# Designing an antibody Fv against a nuclear transport factor 2 family protein

The target is a nuclear transport factor 2 family protein from Agromyces.

Target sequence: MPPYDLPARLRAALNHGDELTLASILHRDARMVADSGDDAGGELSGRARIIHAFDDLKRQHPDASFSTVHVNGQPGLSLRRRNGEVVAVLGIDGTTAIVRLWLCTSSLKLAGWNRRRPDID

Starting Fv, numbered sequentially along each chain: VH: QVQLVESGGGVVQPGRSLRLSCAASGFTFSEYGMHWVRQAPGKGLEWVALIRYDGSKKYYADSVKGRFTISRDNSKNTVYLQVNTLRAEDTALYYCARQVELKGSGSGSNVGYWGQGTLVTVSS VL: QSVLTQPPSVSAAPGQMVTISCSGSSSNIGSRSVSWYQHLPGTAPKLLIYDDDFRLSGIPDRFSGSKSGTSVTLGITGLQTGDEADYYCGTSDERTNDAVFGGGTKLTVL

A model of the two together, with the target as the first chain:
Amino acid sequence: MPPYDLPARLRAALNHGDELTLASILHRDARMVADSGDDAGGELSGRARIIHAFDDLKRQHPDASFSTVHVNGQPGLSLRRRNGEVVAVLGIDGTTAIVRLWLCTSSLKLAGWNRRRPDID
Amino acid sequence: QVQLVESGGGVVQPGRSLRLSCAASGFTFSEYGMHWVRQAPGKGLEWVALIRYDGSKKYYADSVKGRFTISRDNSKNTVYLQVNTLRAEDTALYYCARQVELKGSGSGSNVGYWGQGTLVTVSS
Amino acid sequence: QSVLTQPPSVSAAPGQMVTISCSGSSSNIGSRSVSWYQHLPGTAPKLLIYDDDFRLSGIPDRFSGSKSGTSVTLGITGLQTGDEADYYCGTSDERTNDAVFGGGTKLTVL
Repeated sequence: MPPYDLPARLRAALNHGDELTLASILHRDARMVADSGDDAGGELSGRARIIHAFDDLKRQHPDASFSTVHVNGQPGLSLRRRNGEVVAVLGIDGTTAIVRLWLCTSSLKLAGWNRRRPDID
Repeated sequence: QVQLVESGGGVVQPGRSLRLSCAASGFTFSEYGMHWVRQAPGKGLEWVALIRYDGSKKYYADSVKGRFTISRDNSKNTVYLQVNTLRAEDTALYYCARQVELKGSGSGSNVGYWGQGTLVTVSS
Repeated sequence: QSVLTQPPSVSAAPGQMVTISCSGSSSNIGSRSVSWYQHLPGTAPKLLIYDDDFRLSGIPDRFSGSKSGTSVTLGITGLQTGDEADYYCGTSDERTNDAVFGGGTKLTVL
């Protein structure tokens, strides 16, 4: 039976720093489209680059943790700081393994996720 | 973070028994096979035993068959090694380890994450 | 008596490169993923490479793995004195599901 709860497994692997589990659920040729809201969208190909990008994101926000959310009606993840600020939203595509990820860190696009937060730095 | 913490080692006389424990955290314990691996003084790594993620299958090195029993309690996130009829050659640092692959993956039962080990000394 | 055969020792000077071979059979290396471990005395073994050639995050890219048939090779370039350790290959056997290790290779950096 294929893994049917990829978002929950991804959340757990990311929150616990379990790279072996993360590598197990990523397709070998997985791709991530990163949207930072500036002039350069980017695409990262392969497990190694995707894992490195997650490591970077976690270092930028050491007090944040991933939670399961719905992104455009599909299961995905949010990265939320202890103060409640959402600093990333992650879309997930795949069945037996994750084949594609969409990562948004654009503060403008995240504004809808942060509506309940006042002026926070 | 994935963490494996062994306990239960000590100094015992030949013929006695010990129960080693390994407390696991930072992953869904019930989805992974667990290993015991040992290293005798001045020797290399020697695989000892493997238990499947659900406890349904157990595998042992020939050197310990009939004397050692691996078990797990998924409700306590713990794997055990009962070491019976201990001999001088069983003196070693015993490591708990998690396999690389999640259940149902195609890579087999390779060793991934390691604990710090618990020392068993068999001395008369 | 290791199922997997490694040279007992290798040595090279700082800055040089070394390779460590690990030979097995069609039922283990030929059919199953191989991992490499670094073992410094007094510490837990450390996973370097899994799935034959994937470097674990945080491992310098001067470590590399490769597989050819029933053999694998660990390559280490730009040797540093901190690389002195025992190195093990490990895999499983497809017929028995036993885990198997090489006998280990002691790397000396002279």

All structures and binding changes here are computed predictions, not measurements.

## 1. Light Ser57

What happens with glycine in place of light Ser57?

Prediction: Binding is expected to stay about the same, so the starting design remains the reference.

This CDR-L2 serine hydrogen-bonds to target Asp55 and, through its backbone, to target Glu19. Glycine keeps only the backbone bond, which suggests that the serine hydroxyl adds little.

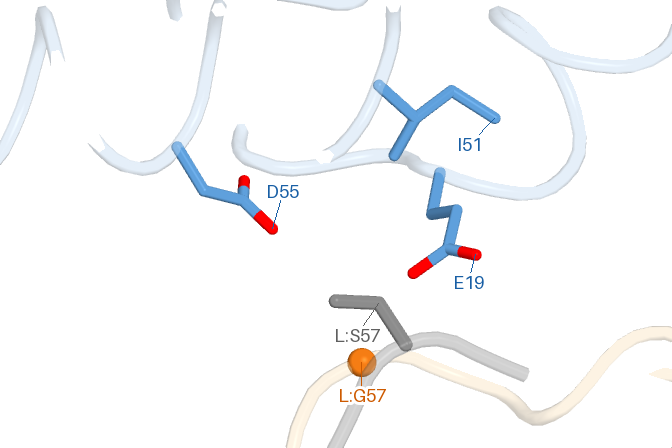
Glycine (orange) in place of light Ser57 (gray), with target Glu19, Ile51 and Asp55 (blue). Only one of the repeated predictions is pictured each time, with dashes for its possible hydrogen bonds; some don't hold up in repeat predictions, and the text doesn't count them.

## 2. Heavy Glu31

Does aspartate in place of heavy Glu31 make a difference?

Prediction: The substitution is predicted to improve binding, and this variant becomes the reference.

Either acid at this CDR-H1 position forms a salt bridge with target Arg9. The shorter aspartate may give up less flexibility in pairing, but the contacts alone do not explain the gain.

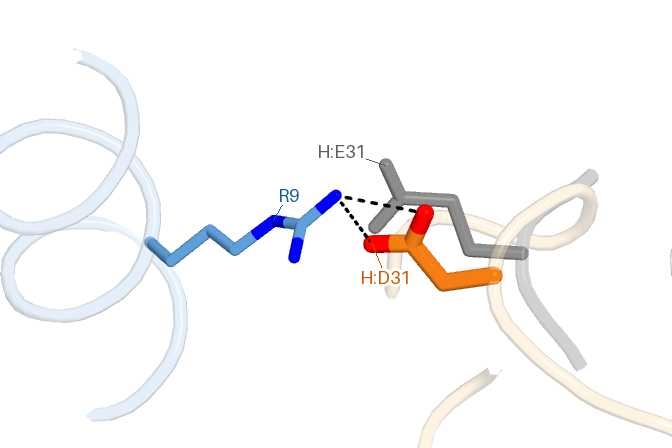
Aspartate in place of heavy Glu31, with target Arg9.

## 3. Heavy Gly26, Arg98 and Leu102; light Asp51

What follows from alanine in place of heavy Gly26, lysine in place of heavy Arg98, isoleucine in place of heavy Leu102 and tyrosine in place of light Asp51?

Prediction: Together they are predicted to impair binding severely. The reference stands.

In the reference, heavy Arg98 and light Asp51 form salt bridges with target Asp18 and Arg47, respectively. Heavy Leu102 rests against target Ser24, while heavy Gly26 only grazes the surface. The variant cannot be placed reliably, so its contacts are unknown. Disturbed charge pairing is plausible, but no single substitution can be blamed.

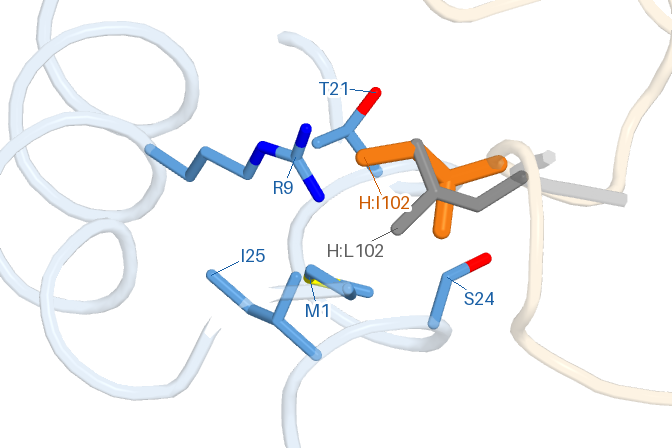
Isoleucine in place of heavy Leu102, overlaid on the reference pose, with target Arg9, Thr21 and Ser24.

## 4. Heavy Leu102; light Tyr50, Asp51 and Phe54

How does the Fv fare with tryptophan in place of heavy Leu102 and, on the light chain, glutamine in place of Tyr50, serine in place of Asp51 and aspartate in place of Phe54?

Prediction: This set is predicted to impair binding greatly and is dropped.

In the reference, light Tyr50 hydrogen-bonds to target Glu19 and covers target Leu20 and Ala23, while light Phe54 lies against target Arg47, Ala48 and Ile51. No dependable arrangement emerges for the variant. Removing both rings and the acid paired with target Arg47 may strip away much of the light chain's hold, though the bulky tryptophan could also contribute.

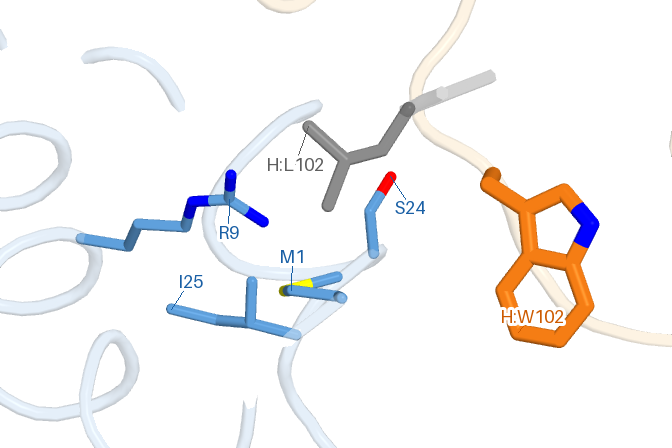
Tryptophan in place of heavy Leu102, overlaid on the reference pose, with target Met1, Arg9, Ser24 and Ile25.

## 5. Heavy Arg98; light Tyr50, Asp51 and Leu56

What about lysine in place of heavy Arg98, tryptophan in place of light Tyr50, glutamate in place of light Asp51 and valine in place of light Leu56?

Prediction: Although each keeps its chemical class, the combination is predicted to impair binding sharply. The reference is unchanged.

The original residues supply salt bridges to target Asp18 and Arg47 and packing around target Glu19, Leu20 and Ala23. Where their replacements sit is uncertain. Since the charges are preserved, side-chain length and shape probably matter somewhere in this group.

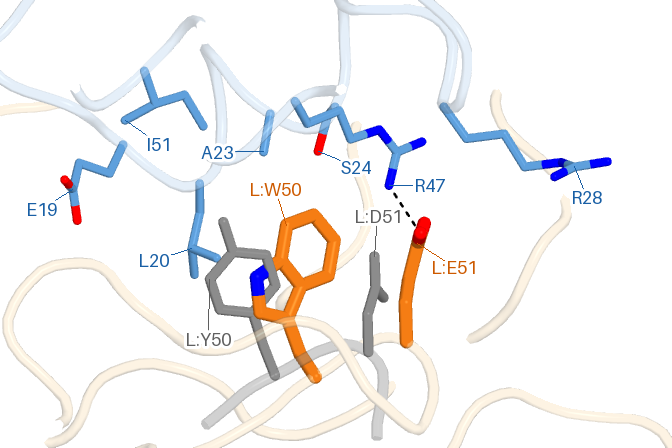
Tryptophan in place of light Tyr50 and glutamate in place of light Asp51, with target Glu19, Leu20, Ala23 and Arg47.

## 6. Heavy Tyr113

What does alanine in place of heavy Tyr113 do?

Prediction: It is predicted to impair binding, so tyrosine stays.

This CDR-H3 tyrosine lies against target Asp18 and Leu20, hydrogen-bonding to that aspartate and to the backbone of target Glu19 and Leu20. Alanine scarcely reaches the leucine. New contacts elsewhere, including heavy Val100 against target Leu20, apparently cannot make up for the missing ring and hydroxyl.

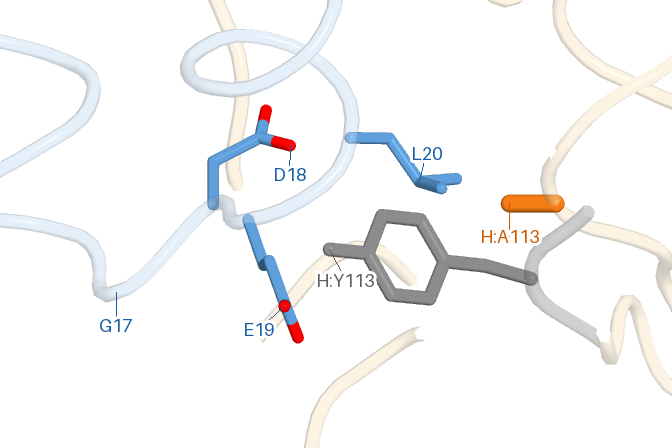
Alanine in place of heavy Tyr113, with target Gly17, Asp18, Glu19 and Leu20.

## 7. Heavy Val111

Does isoleucine in place of heavy Val111 matter?

Prediction: Modelled binding is essentially unchanged, and the reference keeps valine.

Neither side chain at this CDR-H3 position touches the target consistently, so the added carbon probably has little to act on. Some contacts form and others lapse elsewhere, with no evident net effect.

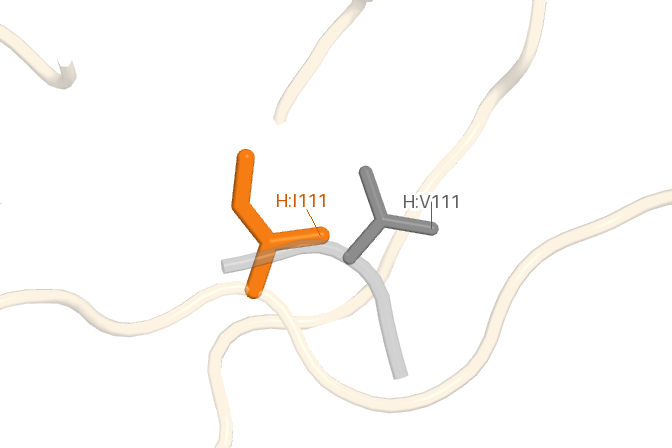
Isoleucine in place of heavy Val111, with no target residue near enough to draw.

## 8. Heavy Gly112; light Phe54, Leu56 and Ser57

What comes of arginine in place of heavy Gly112, serine in place of light Phe54, valine in place of light Leu56 and arginine in place of light Ser57?

Prediction: The variant is predicted to impair binding severely and is set aside.

In the reference, heavy Gly112 just brushes target Leu20, and the light residues meet target Glu19, Arg47, Ala48, Ile51 and Asp55. The new complex is too uncertain to read. Lost CDR-L2 packing and crowding by the arginines are both possible, and this variant cannot separate them.

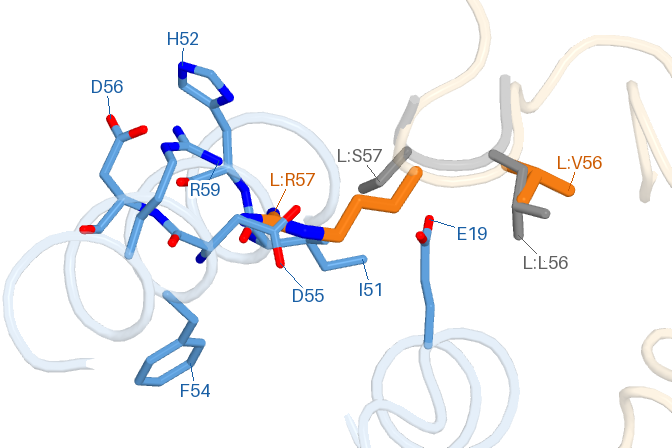
Arginine in place of light Ser57 and valine in place of light Leu56, overlaid on the reference pose, with target Glu19, Ile51, His52 and Asp55.

## 9. Heavy Gly26, Ser109 and Asn110; light Phe54

What should we expect from aspartate in place of heavy Gly26, valines in place of heavy Ser109 and Asn110, and isoleucine in place of light Phe54?

Prediction: These substitutions are predicted to improve binding, and all pass into the new reference.

In CDR-H3, heavy Val110 meets target Leu20, whereas the asparagine had no stable contact. Heavy Val109 finds no steady partner, and heavy Asp26 only skims target His16. Light Ile54 retains target Arg47 and Ala48 but loses Ile51.

The Fv also shifts, bringing heavy Asp31 against target Pro2 and heavy Tyr53 against target Met1 and Pro2. Heavy Lys103 escapes the like charge of target Arg9, while heavy Tyr113 loses its hydrogen bond to target Asp18. Extra nonpolar packing and less repulsion may explain the gain, but the credit belongs to the set.

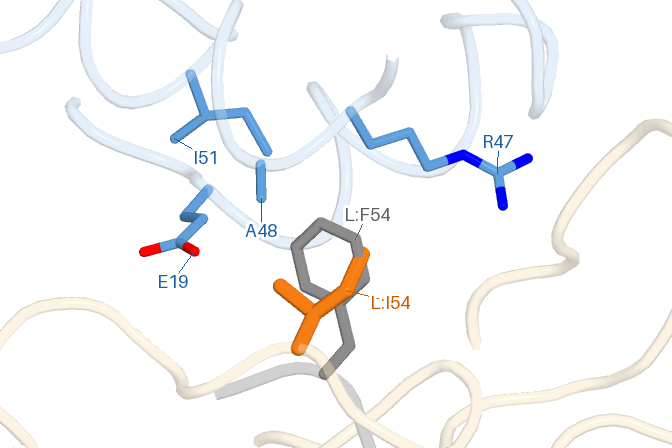
Isoleucine in place of light Phe54, with target Glu19, Arg47, Ala48 and Ile51.

## 10. Heavy Val100

How does the interface respond to glycine in place of heavy Val100?

Prediction: This one substitution is predicted to impair binding greatly. Valine is retained.

From CDR-H3, valine presses against target Leu20 and Ser24. Glycine offers only a backbone hydrogen bond to that serine, and the heavy chain's packing against target Met1 and Pro2 disappears too. The branched side chain may both cover the leucine and steady the loop.

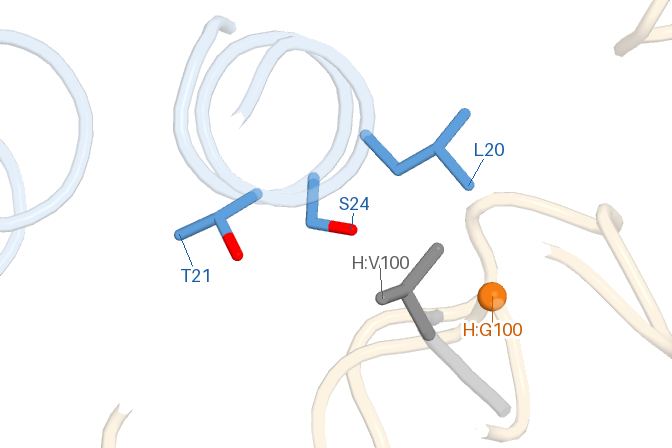
Glycine in place of heavy Val100, with target Leu20, Thr21 and Ser24.

## 11. Heavy Gly112

And glutamine in place of heavy Gly112?

Prediction: Glutamine is predicted to impair binding, so the reference keeps glycine.

The new CDR-H3 side chain reaches target Leu20, which glycine hardly touches, but heavy Tyr113 and light Leu56 lose their packing against it. A polar newcomer seems to displace better-suited partners of the leucine.

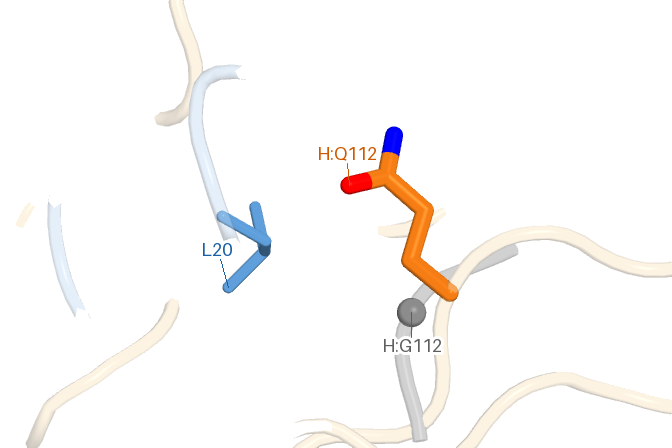
Glutamine in place of heavy Gly112, with target Leu20.

## 12. Light Ser57

What changes with methionine in place of light Ser57?

Prediction: Methionine is predicted to improve binding and joins the reference.

The backbone hydrogen bond to target Glu19 survives. Serine's side-chain bonds to target Glu19 and Asp55 give way to packing along the target helix at Ile51, His52 and Asp55. This fits the earlier glycine variant: the hydroxyl appears dispensable, while a long, flexible, nonpolar side chain can cover more surface.

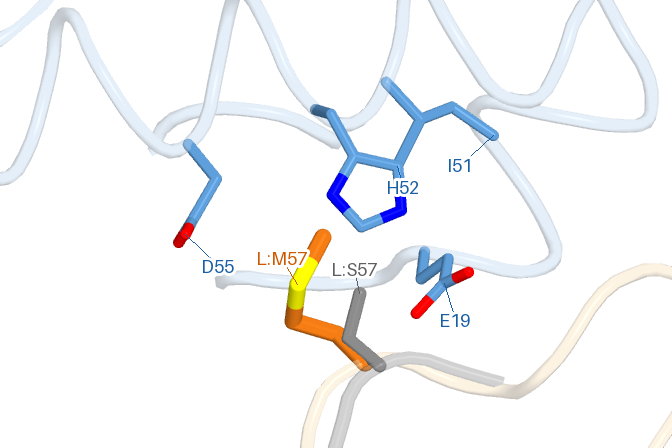
Methionine in place of light Ser57, with target Glu19, Ile51, His52 and Asp55.

## 13. Heavy Tyr53, Leu102 and Ser105; light Leu56

What results from arginine in place of heavy Tyr53, asparagines in place of heavy Leu102 and Ser105, and serine in place of light Leu56?

Prediction: The reference stays, because this combination is predicted to impair binding sharply.

The Fv shifts. Heavy Arg53 keeps target Met1 but loses Pro2. Heavy Asn102 contacts target Ser24, whereas leucine lay against target Ala23 and Arg47. Heavy Asn105 exchanges serine's backbone bond to target Arg28 for hydrogen bonds to target Ser24, Leu26 and Arg47. Light Ser56 hydrogen-bonds to target Glu19 but no longer covers target Leu20, which heavy Val110 also leaves. Collectively, the new polar contacts seem a poor trade for the lost packing.

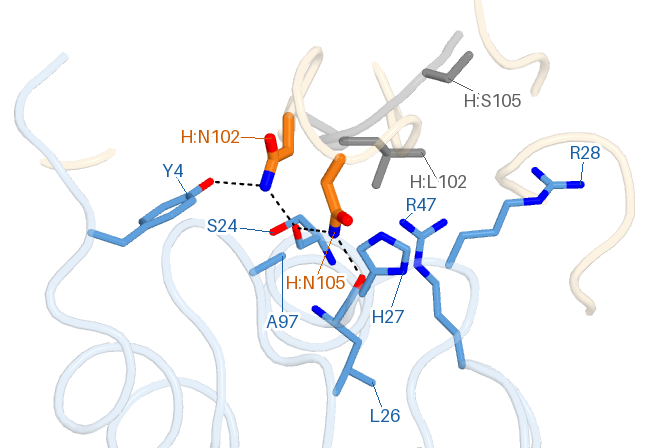
Asparagines in place of heavy Ser105 and Leu102, with the old binder overlaid on the new pose beside target Ser24, Leu26, Arg28, Arg47 and Ala97.

## 14. Light Ile54

Where does tyrosine in place of light Ile54 lead?

Prediction: The substitution is predicted to impair binding, and isoleucine remains.

In the reference, this CDR-L2 isoleucine touches target Ala48. Tyrosine keeps that contact, reaches target Ile51 and hydrogen-bonds to target Glu19, while light Tyr50 loses its packing against that glutamate. The tyrosines may compete, but the contacts do not clearly explain the loss.

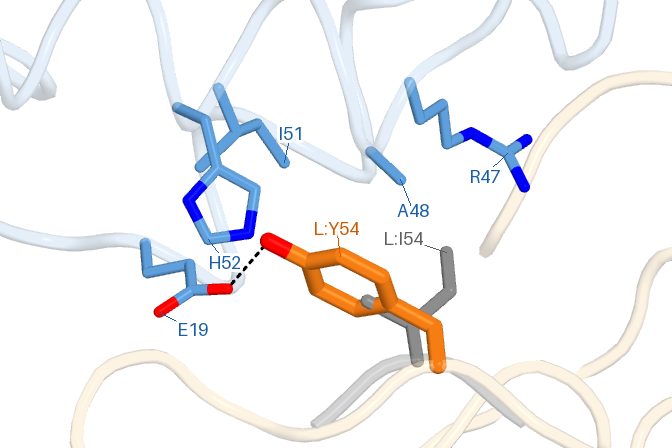
Tyrosine in place of light Ile54, with target Glu19, Arg47, Ala48, Ile51 and His52.

## What this target wants from a binder

Variant 12 is the best overall, carrying heavy Asp26, Asp31, Val109 and Val110 with light Ile54 and Met57. It is predicted to improve binding greatly over the start, with moderate confidence in the modelled interface.

Final sequence: VH: QVQLVESGGGVVQPGRSLRLSCAASDFTFSDYGMHWVRQAPGKGLEWVALIRYDGSKKYYADSVKGRFTISRDNSKNTVYLQVNTLRAEDTALYYCARQVELKGSGSGVVVGYWGQGTLVTVSS VL: QSVLTQPPSVSAAPGQMVTISCSGSSSNIGSRSVSWYQHLPGTAPKLLIYDDDIRLMGIPDRFSGSKSGTSVTLGITGLQTGDEADYYCGTSDERTNDAVFGGGTKLTVL

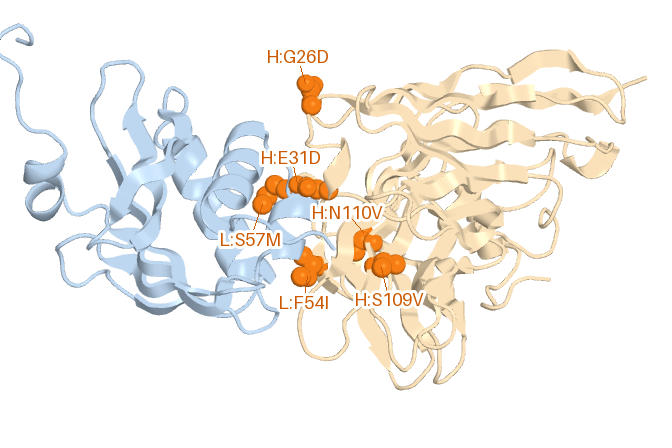
The whole final complex, with the target pale blue, the binder pale orange and side chains that differ from the start as orange spheres.

The predictions favor surrounding target Leu20 with nonpolar and aromatic side chains: heavy Val100, Val110 and Tyr113, and light Leu47, Tyr50 and Leu56. Single substitutions support heavy Val100 and Tyr113 most directly. They also favor methionine at light 57 against the target's Ile51 to Asp55 stretch, isoleucine over tyrosine at light 54, and aspartate at heavy 31, although that residue ends up against target Pro2 rather than Arg9.

The favored designs keep heavy Arg98 paired with target Asp18 and light Asp51 with target Arg47, though neither is tested alone.

The predictions argue against stripping side chains from around target Leu20, enlarging heavy Gly112, trading packing broadly for polar contacts, or changing several central residues at once, even conservatively.